Interviewer: Our target is the FAD assembly factor SdhE from Burkholderiales: MTPPAAPSALPPQGGAPSGPAEPDPRRLLGSTDLSRLKWRCRRGLLENDLFIERFFQRHEASLTNRHADGMAVLMDLADNDLLDLLLCRREPEGELHRPEVIEVLGMLRARPPASAPAAP

The starting binder is this nanobody: QVQLVESGGGLVQAGASLRLSCAASGSFAGITIEIMGWYRQAPGKQRELVAAILSRDGRTNYADSVKGRFTISRDRAKNMVYLQMNSLKPEDTAVYYCNFIYEYDDELYASWGQGTQVTVSS

A model of the two together, with the target as the first chain:
């Protein structure tokens, strides 16, 4: 049977989605969607590729649709703009100031060196 | 902790060459250097990548504006990275910064030098 009339209820286990509007942001990526995401994230700039490869090595088993949405926004950036974000030279602003973007950026970013906490 | 010091900057005429050096010092225990790079920042502009080299296999990237003129190289034994800058143009005028991206305790870190000024007069 197709979707029930009461969409606020939990979906049937593994059942067909009720509509094409928006996937559940918390749902884990299936293997096809994960492969597509990994392909879309290939850049060519060594630095960006290092961070991205490490991100997938660490997180791919737990990535959700929300993570994919955030990654897609970041992957639309020019390579130097993405790199500035990854190296913490800039913070996400404007179009980038979105919870899903901020979340995945935090999962990607370099940490500052141990001796580098800012002075007060 | 890895500390970086750039040298080799100066004032030169257009068409000249300069060679920048970056020395890494400090504690290297447990550190794997992944990428060494050169960035530059002109007055009123954002810092931009100039060249990078992957430590493990020597692959390189260059900004389009410097391809064919600049060459990055490294000395892995000394943890040195170099930027040979040929056919310099006034648009190359900037502070040049060395950057290392390294792994320590299973995390990635970035270190920056203080910068060295390159000024190219026409």
């Amino acid at each position: 049977m197709t979707p029930p009339a009461a969409p606020s209820a939990l979906p049937p286990q593994g059942g067909a989605p009720s509509g094409p509007a928006e996937p559940d942001p918390r749902r884990l990526l299936g293997s096809t969607d994960l492969s597509r995401l990994k392909w879309r994230c290939r850049r060519g700039l060594l630095e960006n590729d290092l961070f991205i490869e490490r991100f997938f090595q660490r997180h791919e088993a737990s990535l959700t649709n929300r993570h994919a949405d955030g990654m897609a926004v970041l992957m639309d950036l020019a390579d130097n703009d993405l790199l500035d974000l990854l190296l913490c030279r800039r913070e996400p602003e404007g179009e980038l100031h979105r919870p899903e973007v901020i979340e995945v950026l935090g999962m990607l970013r370099a940490r500052p060196p141990a001796s580098a906490p800012a002075a007060p | 902790q890895v500390q970086l010091v750039e040298s080799g900057g100066g004032l030169v005429q257009a068409g000249a060459s300069l060679r920048l050096s970056c020395a890494a010092s400090g504690s290297f225990a447990g550190i794997t250097i992944e990428i060494m790079g050169w960035y530059r920042q002109a007055p009123g502009k954002q810092r931009e990548l100039v060249a990078a080299i992957l430590s493990r296999d020597g692959r390189t990237n260059y900004a389009d504006s410097v391809k064919g003129r600049f060459t990055i190289s490294r000395d892995r034994a000394k943890n040195m990275v170099y930027l040979q800058m040929n056919s310099l143009k006034p648009e190359d005028t900037a502070v040049y910064y060395c950057n290392f991206i390294y792994e320590y305790d299973d995390e990635l870190y970035a270190s920056w030098g203080q910068g060295t000024q390159v000024t190219v007069s026409s």

How does it sit?

Designer: All structures here are computed, so every effect on binding is a prediction rather than a measurement. Numbering is sequential along each chain, not an antibody scheme.

Binder I35, I101 and L108 cover a helical target surface formed by L46, E47, L50 and F51. The binder's framework residues Y39 and W112 rest against target L87, while D106 and E107 in its CDR3 loop pair with target R58 and R54. This design is our first template, and a variant replaces the template only by outperforming it.

Interviewer: What does the mutation L108Q do?

Designer: Binder L108 lies against target L50, F51 and R54, and its backbone hydrogen bonds to that of target R111. The variant underperforms badly in silico, with no reliable placement on the target. Glutamine is probably too polar for that greasy patch.

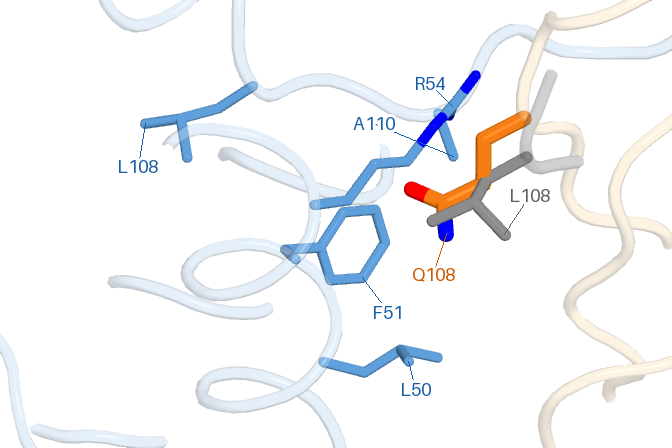
L108Q near target L50, F51 and R54, with the old side chain gray, the new one orange and target residues blue. The close-ups each come from a single predicted structure, whose polar contacts are dashed; the discussion ignores those that don't recur across predictions.

Interviewer: And L108W, replacing the same leucine?

Designer: It comes out about level with the template. Tryptophan keeps the leucine's contacts and reaches target A110, although neighboring binder residues lose some packing. The site apparently tolerates a larger hydrophobic group, but leucine stays.

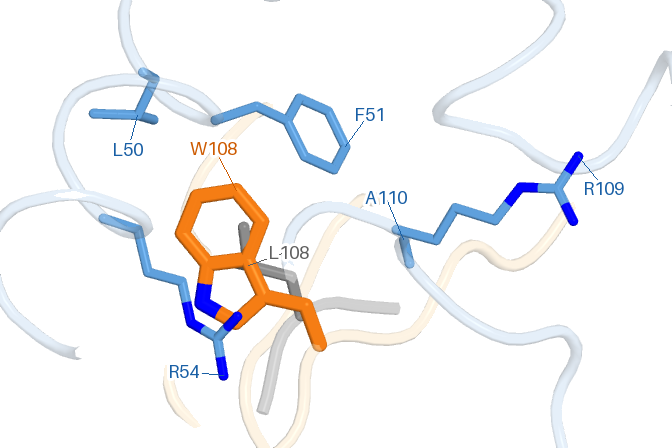
L108W beside target L50, F51, R54 and A110.

Interviewer: What about F28L, E34M and E103D together?

Designer: Of these, only E34 has a steady contact, with target L50. The variant outperforms the template in silico, and all three mutations carry forward. Binder M34 meets that leucine with a nonpolar side chain, D103 gains a salt bridge to target R54, and L28 stays uninvolved. Either contact could help, but neither is isolated.

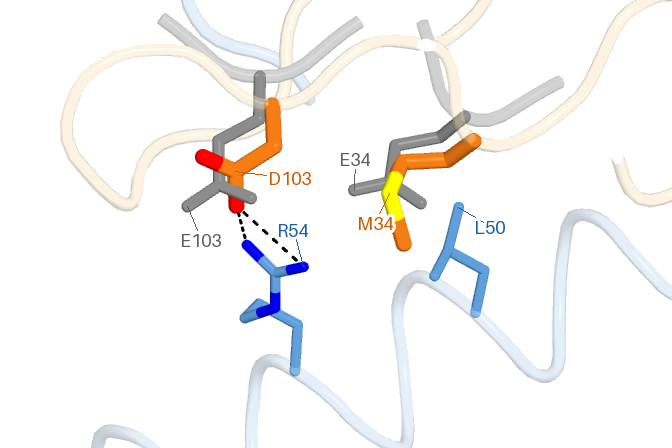
E34M and E103D with target L50 and R54.

Interviewer: How do A52N, D106Y and E107Q fare?

Designer: Binder A52 grazes target L46 and E47, D106 makes a backbone hydrogen bond to target R58, and E107 now pairs with target R58 and R111. In silico, this set underperforms by a wide margin. No dependable complex emerges, possibly because two acids disappear beside the target's arginines, or because asparagine crowds the interface.

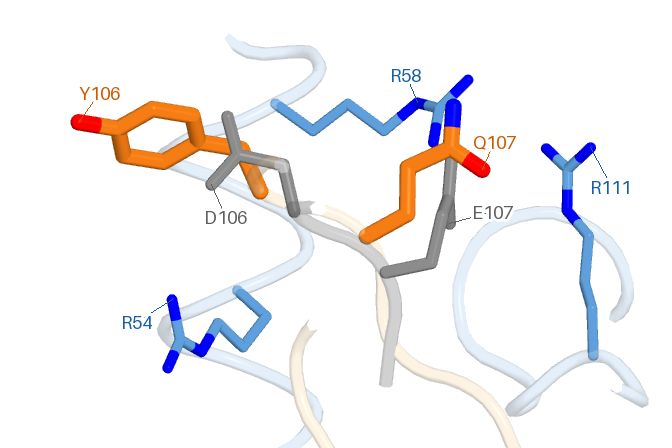
D106Y and E107Q near target R54, R58 and R111.

Interviewer: Take A52R, N61F and L108W.

Designer: Besides the alanine and leucine just described, this replaces N61, which touches target L46 and hydrogen bonds to its backbone. The variant heavily underperforms in silico, and its placement is uncertain. Since tryptophan alone is tolerated on the earlier template, I suspect the bulky CDR2 replacements.

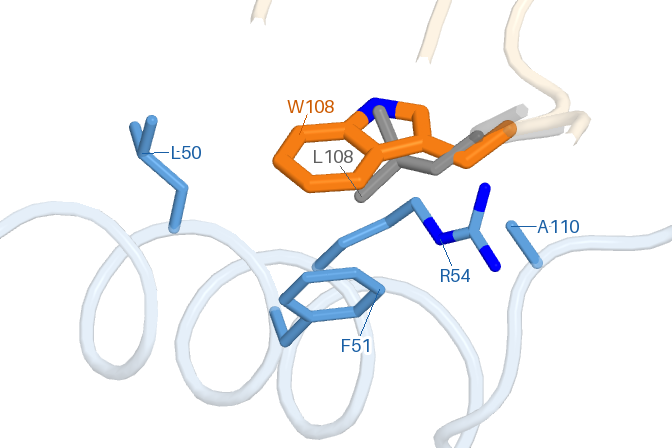
L108W with target L50, F51, R54 and A110.

Interviewer: What happens with L54S, D57R and D103E?

Designer: Binder L54 brushes target L46, D57 has no steady partner, and D103 pairs with target R54. The prediction is essentially unchanged, so the template stays. Binder E103 only skims that arginine, but D106 regains a backbone hydrogen bond to it, which may compensate.

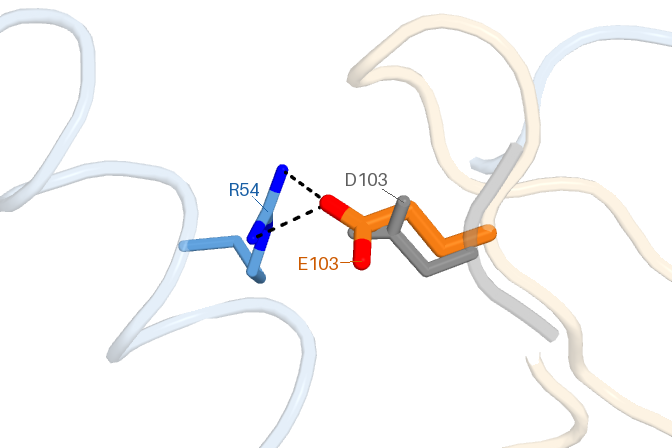
D103E beside target R54.

Interviewer: And I35V, L54S and I101W?

Designer: Binder I35 contacts target L46, E47 and L50, L54 lies lightly against the first of those, and I101 contacts target E47, L50, F51 and L87. This combination greatly underperforms in silico. Tryptophan keeps the isoleucine's partners, but valine loses target E47, and binder Y39 and W112 both leave target L87. Extra bulk in the center may push the framework away.

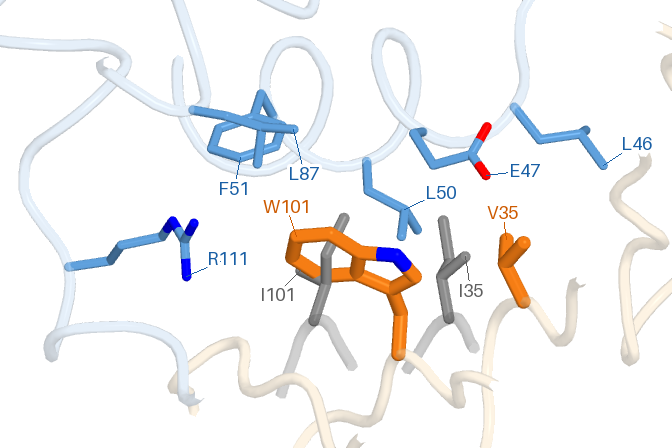
I35V and I101W among target L46, E47, L50, F51 and L87.

Interviewer: How about M34Q, R59K and D103E?

Designer: The original residues meet target L50, L46 and R54, respectively. The variant underperforms in silico, although all those contacts persist and so explain little. Methionine may simply suit the target leucine better than polar glutamine does.

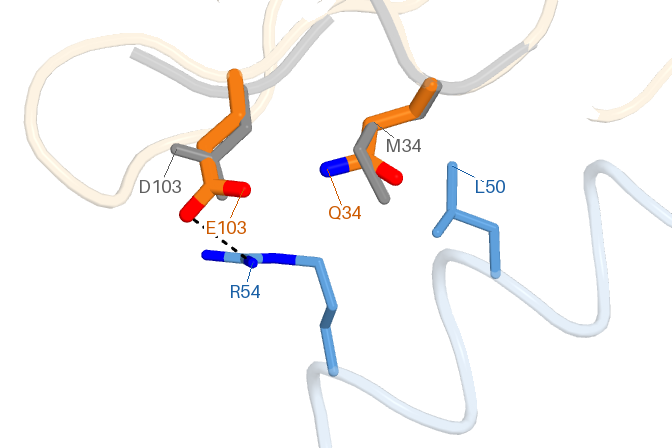
M34Q and D103E with target L50 and R54.

Interviewer: What comes of E107D, L108F and Y109T?

Designer: Binder E107 pairs with target R58 and R111, L108 covers the hydrophobic patch, and Y109 leans on target R111. Together the mutations underperform severely in silico. Phenylalanine still covers the patch but loses the backbone bond, aspartate loses target R58, and threonine has no steady partner. Binder D103 also loses its salt bridge, suggesting that the loop as a whole sits less well.

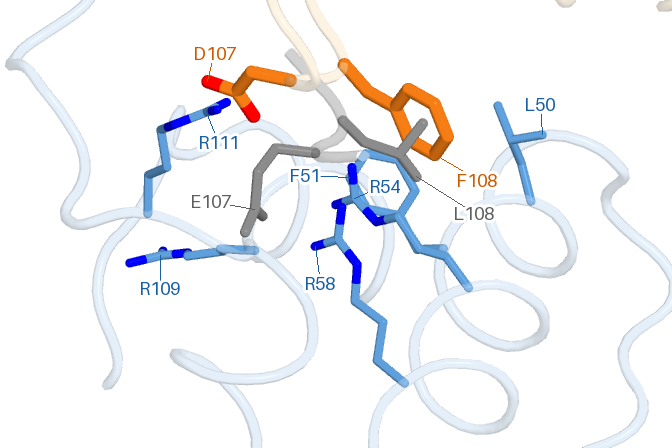
E107D and L108F near target L50, F51, R54, R58 and R111.

Interviewer: Consider I35Y, D106E and A110Q.

Designer: Binder I35 sits on target L46, E47 and L50, D106 bonds to target R58, and the binder's A110 grazes target L87 and A110. The variant underperforms sharply in silico. Tyrosine and glutamine add hydrogen bonds, yet binder Y39, L49 and N61 each lose an interaction. The new bonds may come at the price of shifting the established fit.

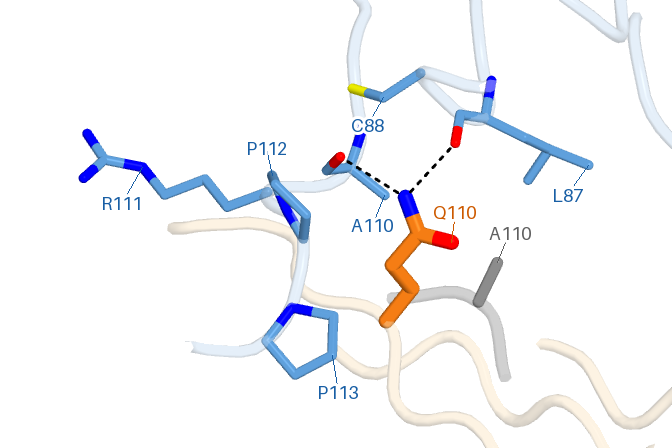
Binder A110Q near target L87, A110, R111, P112 and P113.

Interviewer: What about M34I, L108Q and Y109F?

Designer: Binder M34 and L108 share target L50, and Y109 touches target R111. In silico, the variant underperforms by a long way. Phenylalanine keeps that arginine contact and glutamine hydrogen bonds to target R54, but neither I34 nor Q108 holds target L50. That fits the result for L108Q alone, though the other mutations may contribute.

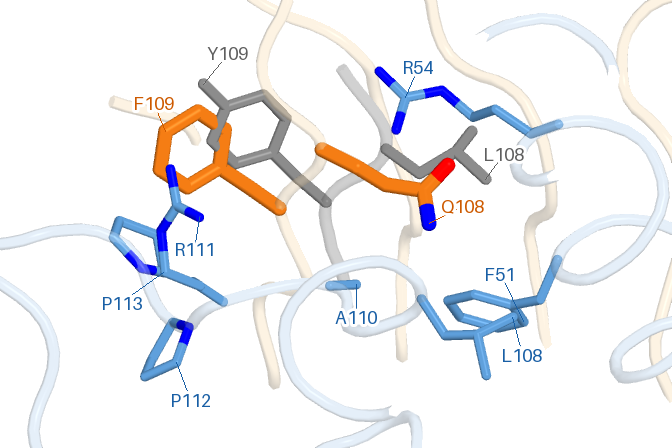
L108Q and Y109F near target F51, R54, R111 and P113.

Interviewer: And T32K by itself?

Designer: Binder T32 has no lasting contact with the target. The variant roughly matches the template and is not kept. Lysine finds no partner either, which probably explains the indifference.

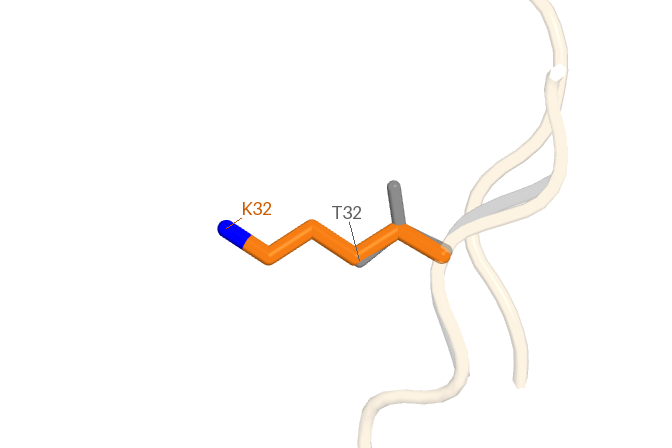
T32K, with no target residue close enough to draw.

Interviewer: How do I53R, R59L and D103M turn out?

Designer: Binder I53 skims target L46, R59 rests on it, and D103 pairs with target R54. This variant strongly underperforms in silico and has no trustworthy pose. Methionine cannot form the salt bridge, and arginine in place of isoleucine might disturb CDR2, but the causes cannot be separated.

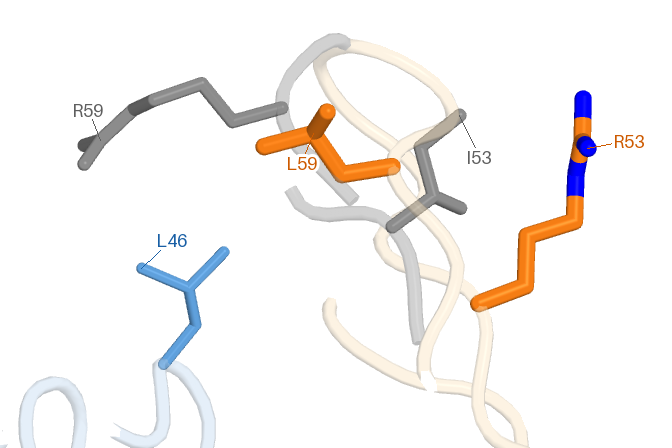
I53R and R59L beside target L46.

Interviewer: What does R56A do?

Designer: Binder R56 has no steady target partner in the template. The variant outperforms in silico and becomes the new template. Alanine has no partner either, so contacts don't explain the gain. Removing a long, charged side chain might help CDR2 settle, but that is a guess.

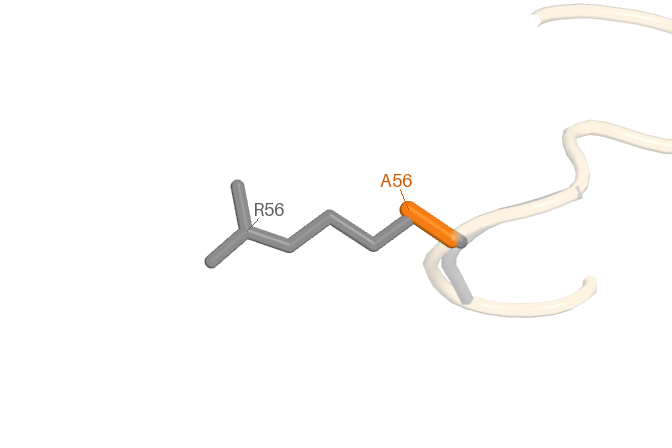
R56A, with no target residue within drawing range.

Interviewer: And T32K, L54S and Y104E?

Designer: Binder T32 and Y104 make no steady contact, and L54 only brushes target L46. In silico, the combination outperforms the template, so all three are kept. Serine still brushes that leucine, and the others remain unpaired, leaving the cause unclear. The exposed surface may benefit from being more polar. Y104E is the only mutation not seen earlier, but this variant does not isolate it.

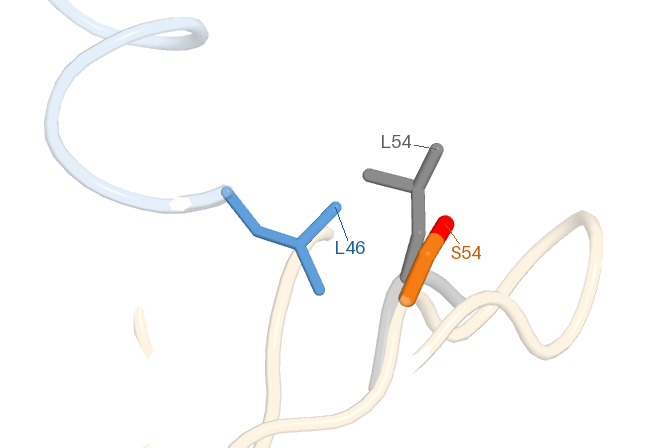
L54S beside target L46.

Interviewer: What happens with A52F, E107D and L108D?

Designer: Binder A52 grazes target L46 and E47, E107 pairs with target R58, and L108 covers target L50, F51 and R54. The variant underperforms drastically in silico, without a credible pose. A charge on the hydrophobic patch is a likely problem, as is a large ring replacing alanine.

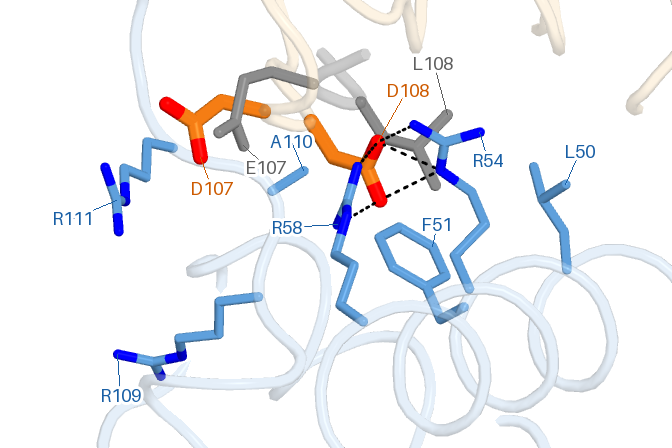
E107D and L108D near target L50, F51, R54, R58 and R111.

Interviewer: What about L108E alone?

Designer: Replacing the leucine on that same patch, it underperforms in silico. Glutamate forms salt bridges with target R54 and R58 but gives up target L50, and binder E107 loses its own bridge. The charge pairing may soften the penalty compared with glutamine, without making up for the hydrophobic contact.

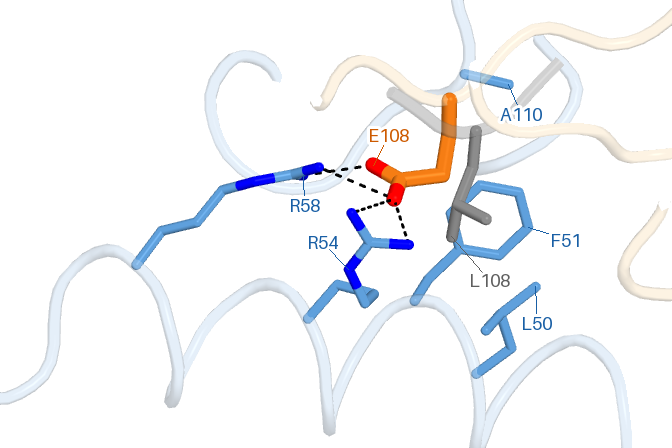
L108E with target L50, F51, R54 and R58.

Interviewer: And Y109L?

Designer: Binder Y109 lies against target R111. The mutation underperforms in silico by a large margin. Leucine still touches the arginine, but binder Y39 loses target L87 and binder L49 loses target L83. A flat aromatic ring may suit arginine better and help hold the nanobody at the angle its framework needs.

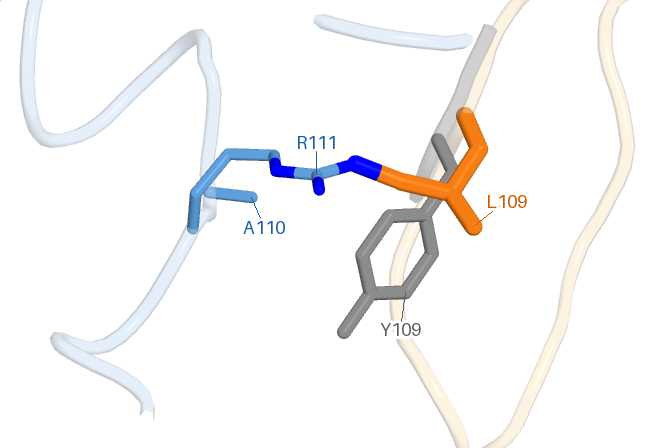
Y109L beside target A110 and R111.

Interviewer: Which design is best overall?

Designer: The one carrying F28L, T32K, E34M, L54S, R56A, E103D and Y104E: QVQLVESGGGLVQAGASLRLSCAASGSLAGIKIMIMGWYRQAPGKQRELVAAISSADGRTNYADSVKGRFTISRDRAKNMVYLQMNSLKPEDTAVYYCNFIYDEDDELYASWGQGTQVTVSS

It far outperforms the starting design in silico, and its interface is predicted with confidence.

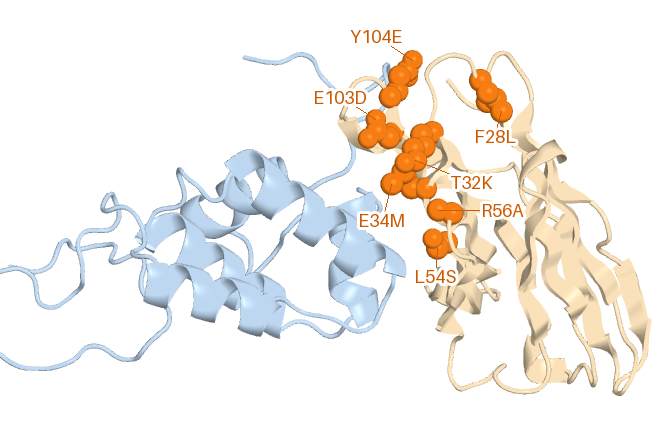
The whole final complex, with the target pale blue, the binder pale orange and side chains that differ from the start as orange spheres.

Interviewer: So what does this target want from a binder?

Designer: The predictions favor a hydrophobic center, with binder M34, I35, I101 and L108 covering target L46, L50 and F51. The evidence is clearest at binder position 108, where tryptophan is tolerated but glutamine and glutamate are disfavored. Alongside, binder Y39, L49 and W112 cover target L83 and L87, and N61 bonds to the backbone of target L46.

At the rim, they favor acids at binder positions 103 and 107, facing target R54 and R58, and tyrosine at 109 against target R111. Peripheral binder positions such as 54, 56 and 104 accept small or polar side chains.

They argue against added bulk at binder positions 35, 52, 61 and 101, though that evidence comes only from combined mutations. Above all, they disfavor trading the central hydrophobic packing for extra hydrogen bonds or salt bridges.